# Substitutions in a minibinder against an Acidithiobacillus CZB domain-containing protein

Target, a CZB domain-containing protein from Acidithiobacillus: MDVTRNLQKEIKNLRTLAVSMTLDAARQSHEALVHRLQNAVSDNGSPMSPDDLQDQHQCALGSWYEGTGRQLLGNEAEFVALAEPHRQFHQRARELLAAHQAGDQESTGKLLRQVLDSRDNIFQHMDALSAIIQKNY

Starting binder: SELEEKEEELLREIAVLKEIKKKYKAAYKAQQKGGGDDDDDEDLIKKYAKEFRVRAARFFADLKEYEELKAQQ

Structure prediction before any mutation:
């Protein structure tokens, strides 16, 4: 087999693998964070400070988004669309913990719903991006 | 040649990434069997996912350099 043709086949497969593994790990980490947030605002939960949270640039998904993800997928509409719900997720999570810390139960409830909605939006874009990678790459 | 040496290096990097993938999948499968409560399995999943991500970024940077060198031919 020609080394160049073998290399091109491996690059194509690796591109798909790198994206899928990153998105899978990002899904798991954001689900874990949601569970910690739900615990932190529950009646018997362990408190968290808003200052304990990473912002969207510090987490693994954010680092990937600004680096390799942009390099591989920066022209895809579903990649571009991922940034806003990811930013909203981190912003709403901070606001949630602050509202809970202030004893504002009404805002805490509304913000938790917004965190969950932002998570779902992130996952919808990740699913769409995964389908694009499987079909077109 | 320099191109051939770079191609072989890229293939070796790919082989390393495939080994990290195997470790990631094994850790993930072990967590599934343990019911997802074992902190050691979660730590390994995070470790291998990060290791894969960091090494994949290095690979794609090296690939860009290879493609630039090849274009000079």

Every structure and binding effect described here is computed, not measured.

## Step 1: G36Y and F59Y

This pair is worth a look, because it severely impairs predicted binding. In the parent, here the starting binder, Gly36 sits in a loop without lasting target contact, while Phe59 on helix 2 rests against target Leu14. The variant cannot be placed reliably on the target, so contacts cannot show which tyrosine is responsible.

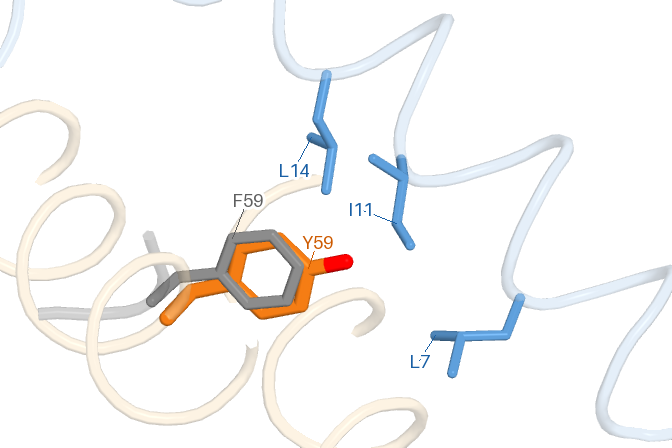
F59Y near target Leu7, Ile11 and Leu14, with the old side chain gray, the new one orange and target residues blue. In every panel, a dashed line is a polar contact in that particular model; the text follows the consensus of the predictions, so the two can differ.

## Step 2: L63V and K70N

This variant's predicted affinity roughly matches the parent's. At binder position 63, the smaller valine keeps leucine's hydrophobic contact with target Ile11. Asn70 loses a marginal contact with target Thr4, apparently at little cost. The parent stays.

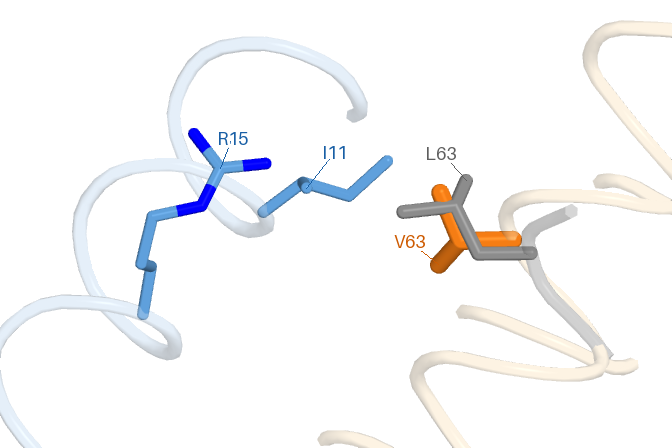
L63V with target Ile11 and Arg15.

## Step 3: Y28L and F60Y

With these substitutions included, the binder is expected to outbind the parent. Leu28 on helix 1 lies against target Gln28, as the tyrosine did. On helix 2, Tyr60 gives up phenylalanine's contacts with target Leu14, Arg15 and Ala18, keeps Thr68 and Leu72, and adds a hydrogen bond to Gln71 involving backbone. That bond may help, but neither substitution is tested alone. Both carry forward into the new parent.

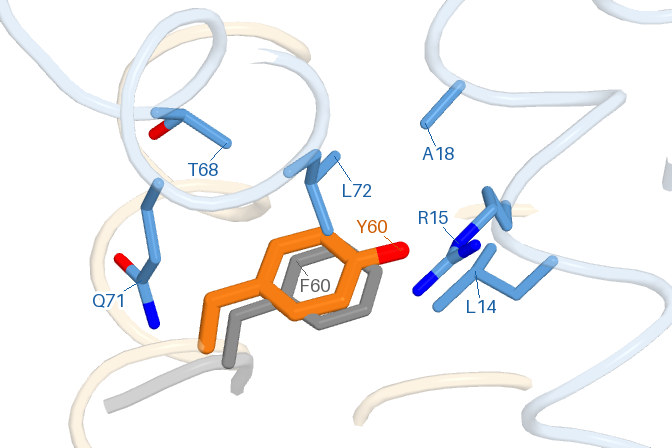
F60Y with target Leu14, Arg15, Ala18, Thr68, Gln71 and Leu72.

## Step 4: L11K, K21E, F52H and R53K

Next to the parent, this variant is predicted to bind far worse, and no dependable complex emerges. The parent's Phe52 covers target Leu17, Ala18 and Met21, its Lys21 also meets Leu17, and its Leu11 touches target Leu7. Making these positions more polar or reversing their charge plausibly spoils hydrophobic packing, though no single culprit can be named.

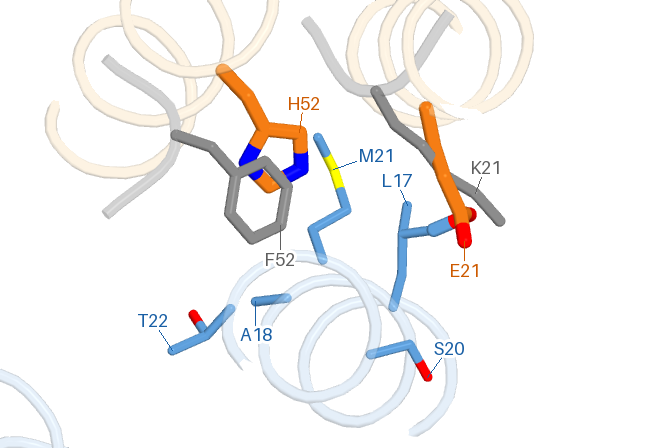
F52H and K21E with target Leu17, Ala18 and Met21.

## Step 5: R53N and F59Y

These substitutions deserve a look, because they sharply weaken modelled binding. The parent's Arg53 reaches target Ala60 and its Phe59 contacts target Leu14, but the variant's placement is too uncertain to read. Tyr59 has now appeared in two large losses, each time with a partner that could be responsible.

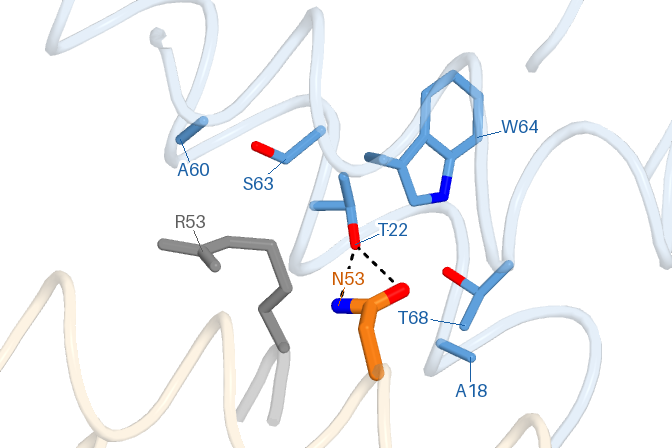
R53N with target Thr22, Ala60 and Trp64.

## Step 6: E7R, L10S, L11E and L28H

Predicted affinity falls far below the parent's for this variant, which has no trustworthy binding arrangement. The parent's Glu7, Leu10 and Leu11 gather around target Leu7, with Glu7 also hydrogen-bonding to target Thr4. Serine and glutamate would offer that leucine little nonpolar cover, although the charge reversal or the loss of binder Leu28 could also matter.

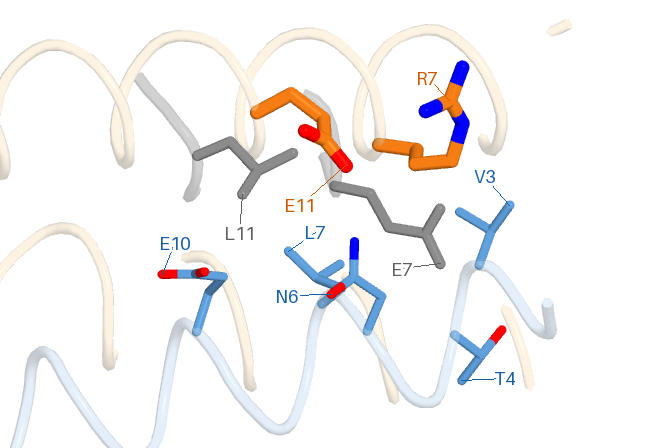
E7R and L11E with target Thr4, Leu7 and Glu10.

## Step 7: E7Q, L28F, F52L and Y66L

As long as this set is included, the binder is expected to fall far short of the parent. Leucines replace the binder's rings at Phe52, against target Leu17, Ala18 and Met21, and Tyr66, against target Leu7. Shape may matter as well as hydrophobicity, but without a reliable complex, the changes at binder positions 7 and 28 remain suspects too.

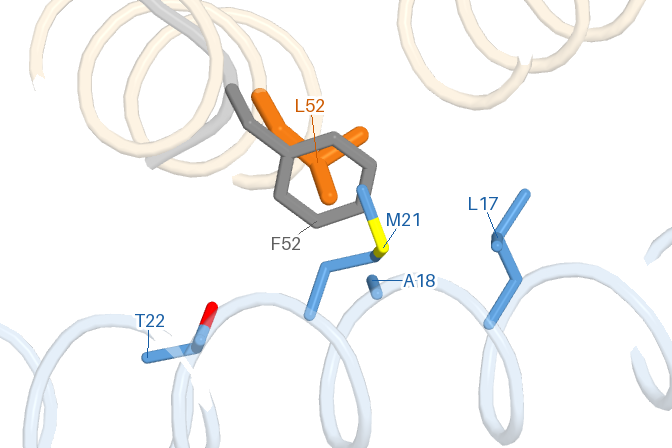
F52L with target Leu17, Ala18 and Met21.

## Step 8: K18A, A57E, Y60V and E65A

Compared with the parent, this variant binds far worse in the prediction, and its position is unresolved. Alanine cannot make binder Lys18's salt bridge to target Glu10, and valine lacks binder Tyr60's reach toward target Thr68 and Leu72. Either loss could contribute, as could placing a charge at binder position 57, beside target Thr68.

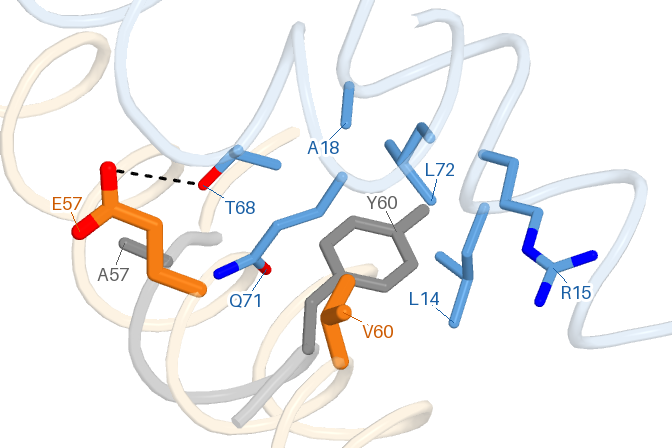
Y60V and A57E with target Thr68, Gln71 and Leu72.

## Step 9: L17A, Y24F, Q31S and F59Y

This combination merits a look, because it improves predicted binding. The binder shifts on the target, and its Tyr59 now contacts target Ile11 as well as Leu14. Binder Ala17 still reaches Leu14, while Ser31 grazes target Gln28. Binder Phe24 loses tyrosine's hydrogen bonds to target Asp24 and Ala25 but stays against both and Met21, suggesting that the ring matters more than its hydroxyl.

Despite steps 1 and 5, Tyr59 can evidently be accommodated, perhaps depending on its companions. All four substitutions enter the new parent and share the credit.

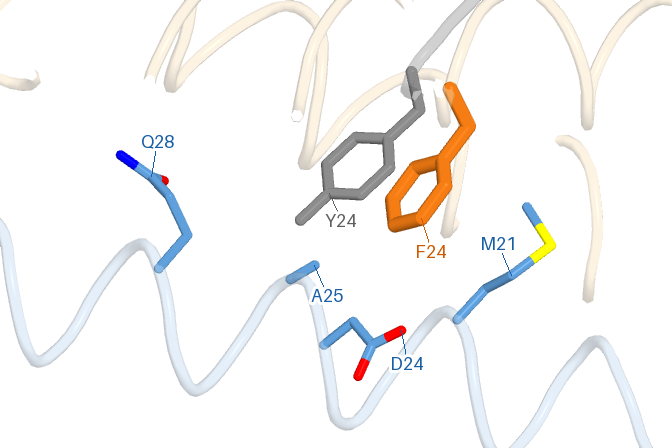
Y24F with target Met21, Asp24, Ala25 and Gln28.

## Step 10: L11F and R53E

Modelled affinity for this variant is about level with the parent's. Binder Phe11 keeps target Leu7 and adds Val3. In the shifted parent, Arg53 hydrogen-bonds to target Thr22 and leans on Trp64; glutamate instead bonds to Trp64 and Thr68. These replacement bonds may explain why reversing the charge is tolerated. Neither substitution is kept.

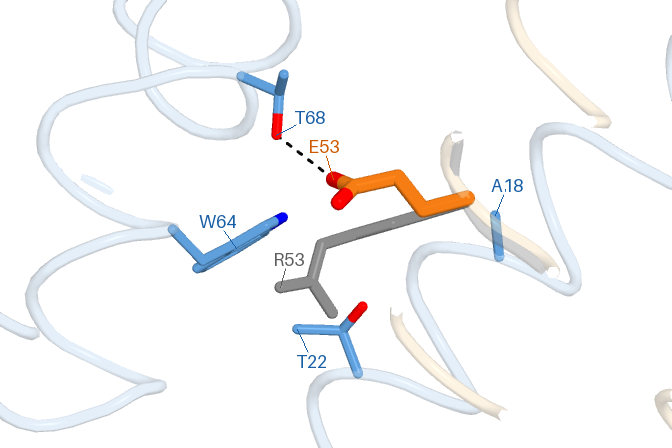
R53E with target Thr22, Trp64 and Thr68.

## Step 11: L28R, E42T, A49V and R53V

With this set included, the binder is expected to underperform the parent badly. Its Arg28 forms a salt bridge with target Asp24, and its Val49 meets target Ala25. However, binder Thr42 loses glutamate's salt bridge to target Arg36, and Val53 leaves the interface. The binder shifts, and its Ala17 parts from target Leu14. The new contacts apparently cannot repay these losses.

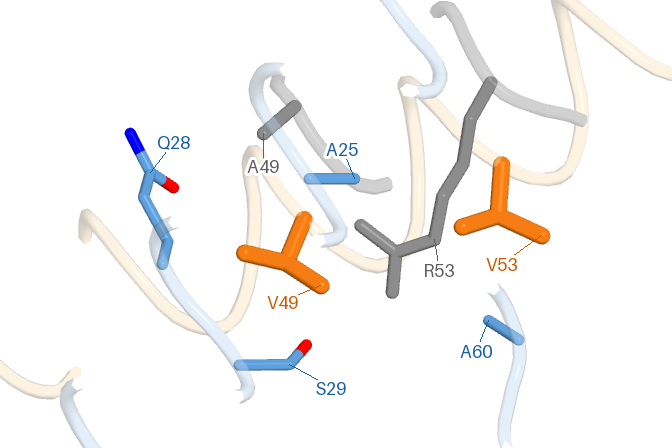
R53V and A49V with target Ala25, Gln28, Ser29 and Ala60, the old binder overlaid on the new pose.

## Step 12: L28T, A49L, L63S and Y66L

Next to the parent, this variant is predicted to bind much more weakly. Binder Thr28 loses target Gln28, Ser63 no longer touches target Leu7, and Leu66 lacks tyrosine's hydrogen bond to target Thr4. Binder Ile14 also loses target Glu10 and Ile11. Leu49 settles against target Met21 and Thr22, and new hydrogen bonds appear, but thinner packing probably outweighs them.

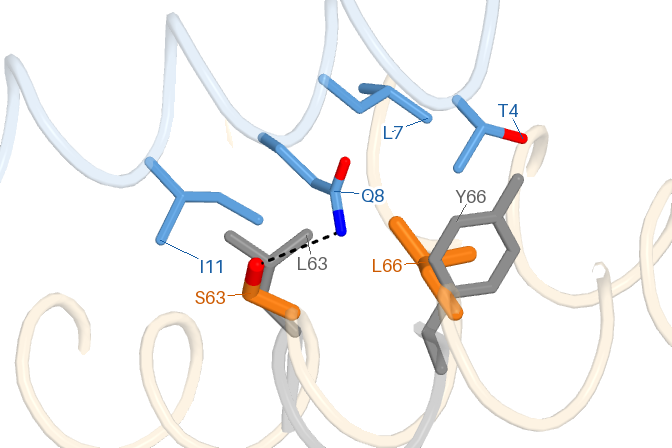
L63S and Y66L with target Thr4, Leu7, Gln8 and Ile11.

## Step 13: R53D and E67I

This pair is worth examining, because it hardly moves predicted binding. Binder Asp53 trades target Thr22 and Trp64 for a hydrogen bond to Thr68, echoing step 10. Binder Ile67 replaces a hydrogen bond to target Gln8 with simple packing. Both positions seem adaptable, and the parent stays.

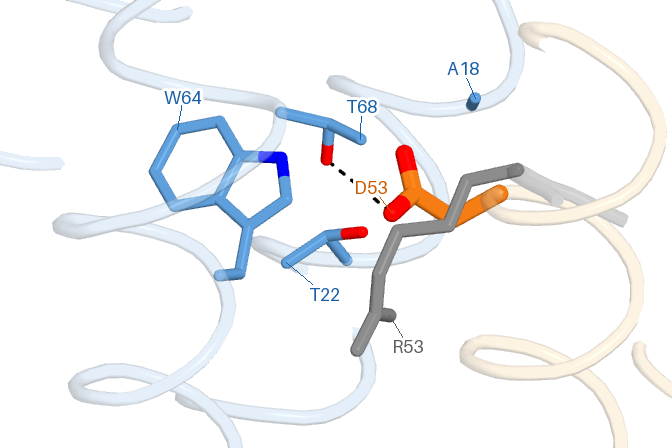
R53D with target Thr22, Trp64 and Thr68.

## Step 14: A17P, L28V, D37N and K70H

This variant's computed affinity drops far below the parent's. The binder sits differently, with its Pro17 against target Trp64 instead of Leu14. Its Val28 loses target Gln28, its His70 loses target Thr4, and loop position 37 remains unengaged. Proline cannot donate a backbone hydrogen bond, so distortion of helix 1 is a plausible cause.

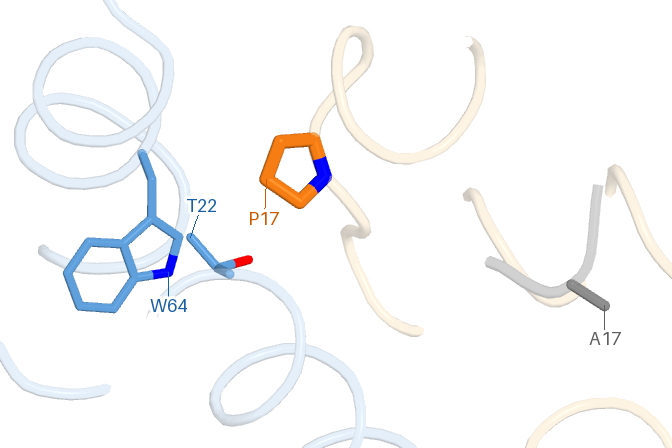
A17P with target Thr22 and Trp64, the old binder overlaid on the new pose.

## Step 15: K18R, L28F, A49S and A56L

As long as these substitutions are present, the binder is expected to trail the parent. Its Arg18 preserves the salt bridge to target Glu10, Phe28 adds target Asp24, Ser49 hydrogen-bonds to target Thr22, and Leu56 adds target Arg15 to Leu14. Yet binder Ile14 loses target Ile11, and Ala17 loses target Leu14. Extra bulk at position 56 may displace these neighbors, though the contacts do not settle the cause.

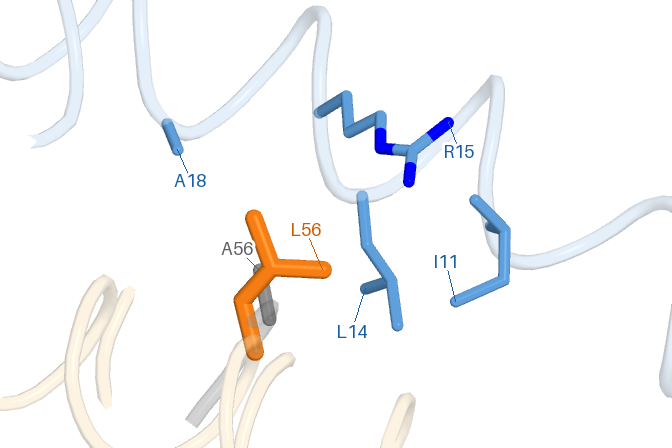
A56L with target Ile11, Leu14, Arg15 and Ala18.

## Step 16: E7N, L11M, E42L and E67N

Beside the parent, this variant is predicted to bind about equally well. Binder Met11 keeps target Leu7, while Asn7 and Asn67 make only glancing contacts. Binder Leu42 gives up the salt bridge to target Arg36 but lies against Gln28 and Ala32. That bridge thus looks replaceable, and its loss may not explain step 11. The parent stays.

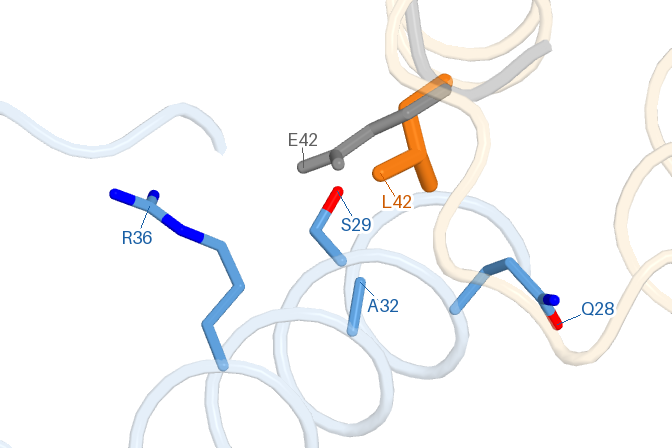
E42L with target Gln28, Ser29, Ala32 and Arg36.

## Step 17: I14A and Y48R

This pair repays a look, because it greatly impairs predicted binding, leaving no credible complex. The parent's Ile14 nestles among target Glu10, Ile11 and Leu14, whereas its Tyr48 only brushes target Met21. A cavity left by alanine is the likelier explanation, but the arginine cannot be excluded.

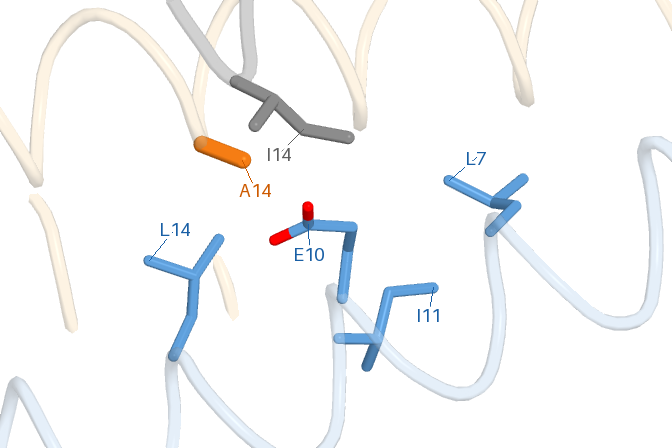
I14A with target Glu10, Ile11 and Leu14.

## The resulting design

The best design comes from step 9 and carries L17A, Y24F, Y28L, Q31S, F59Y and F60Y. It is predicted to bind far better than the starting binder, with a confidently modelled interface.

Final binder: SELEEKEEELLREIAVAKEIKKKFKAALKASQKGGGDDDDDEDLIKKYAKEFRVRAARYYADLKEYEELKAQQ

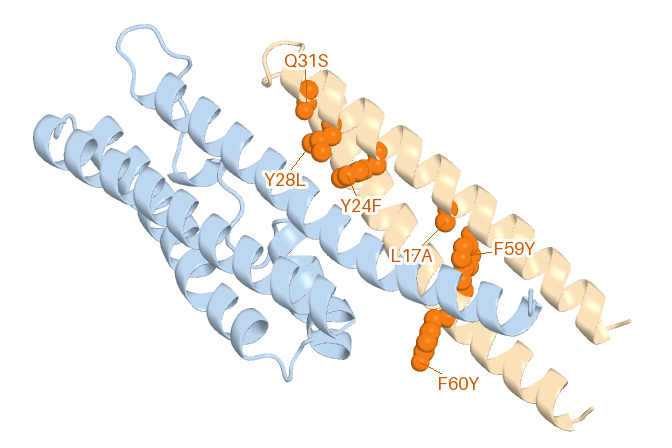
The final complex, with the target pale blue, the binder pale orange and side chains that differ from the start as orange spheres.

## What this target wants

The predictions favor nonpolar cover along the target's helical stripe of Leu7, Ile11, Leu14, Leu17, Ala18 and Met21. Binder Leu10, Leu11, Leu63 and Tyr66 surround Leu7; Ile14, Tyr59 and Tyr60 meet Ile11; small Ala17 and Ala56 fit against Leu14; and the rings of Phe24 and Phe52 cover Met21. Binder Leu28 and Ile45 extend the interface to target Gln28.

At the edges, the favored design pairs a positive side chain at binder position 18 with target Glu10, and hydrogen-bonds to target Thr4 through Tyr66 and Lys70. Binder positions 7, 42, 53 and 67 tolerate some changes in charge, and position 11 accepts phenylalanine or methionine.

Because substitutions come in groups, the warnings are inferences. The predictions disfavor polar replacements at binder positions 10, 11, 52 and 63, shrinking Ile14 or the rings at 52, 60 and 66, replacing Leu28, enlarging Ala56, and putting proline in helix 1. They favor preserving close hydrophobic packing over adding polar contacts at its expense.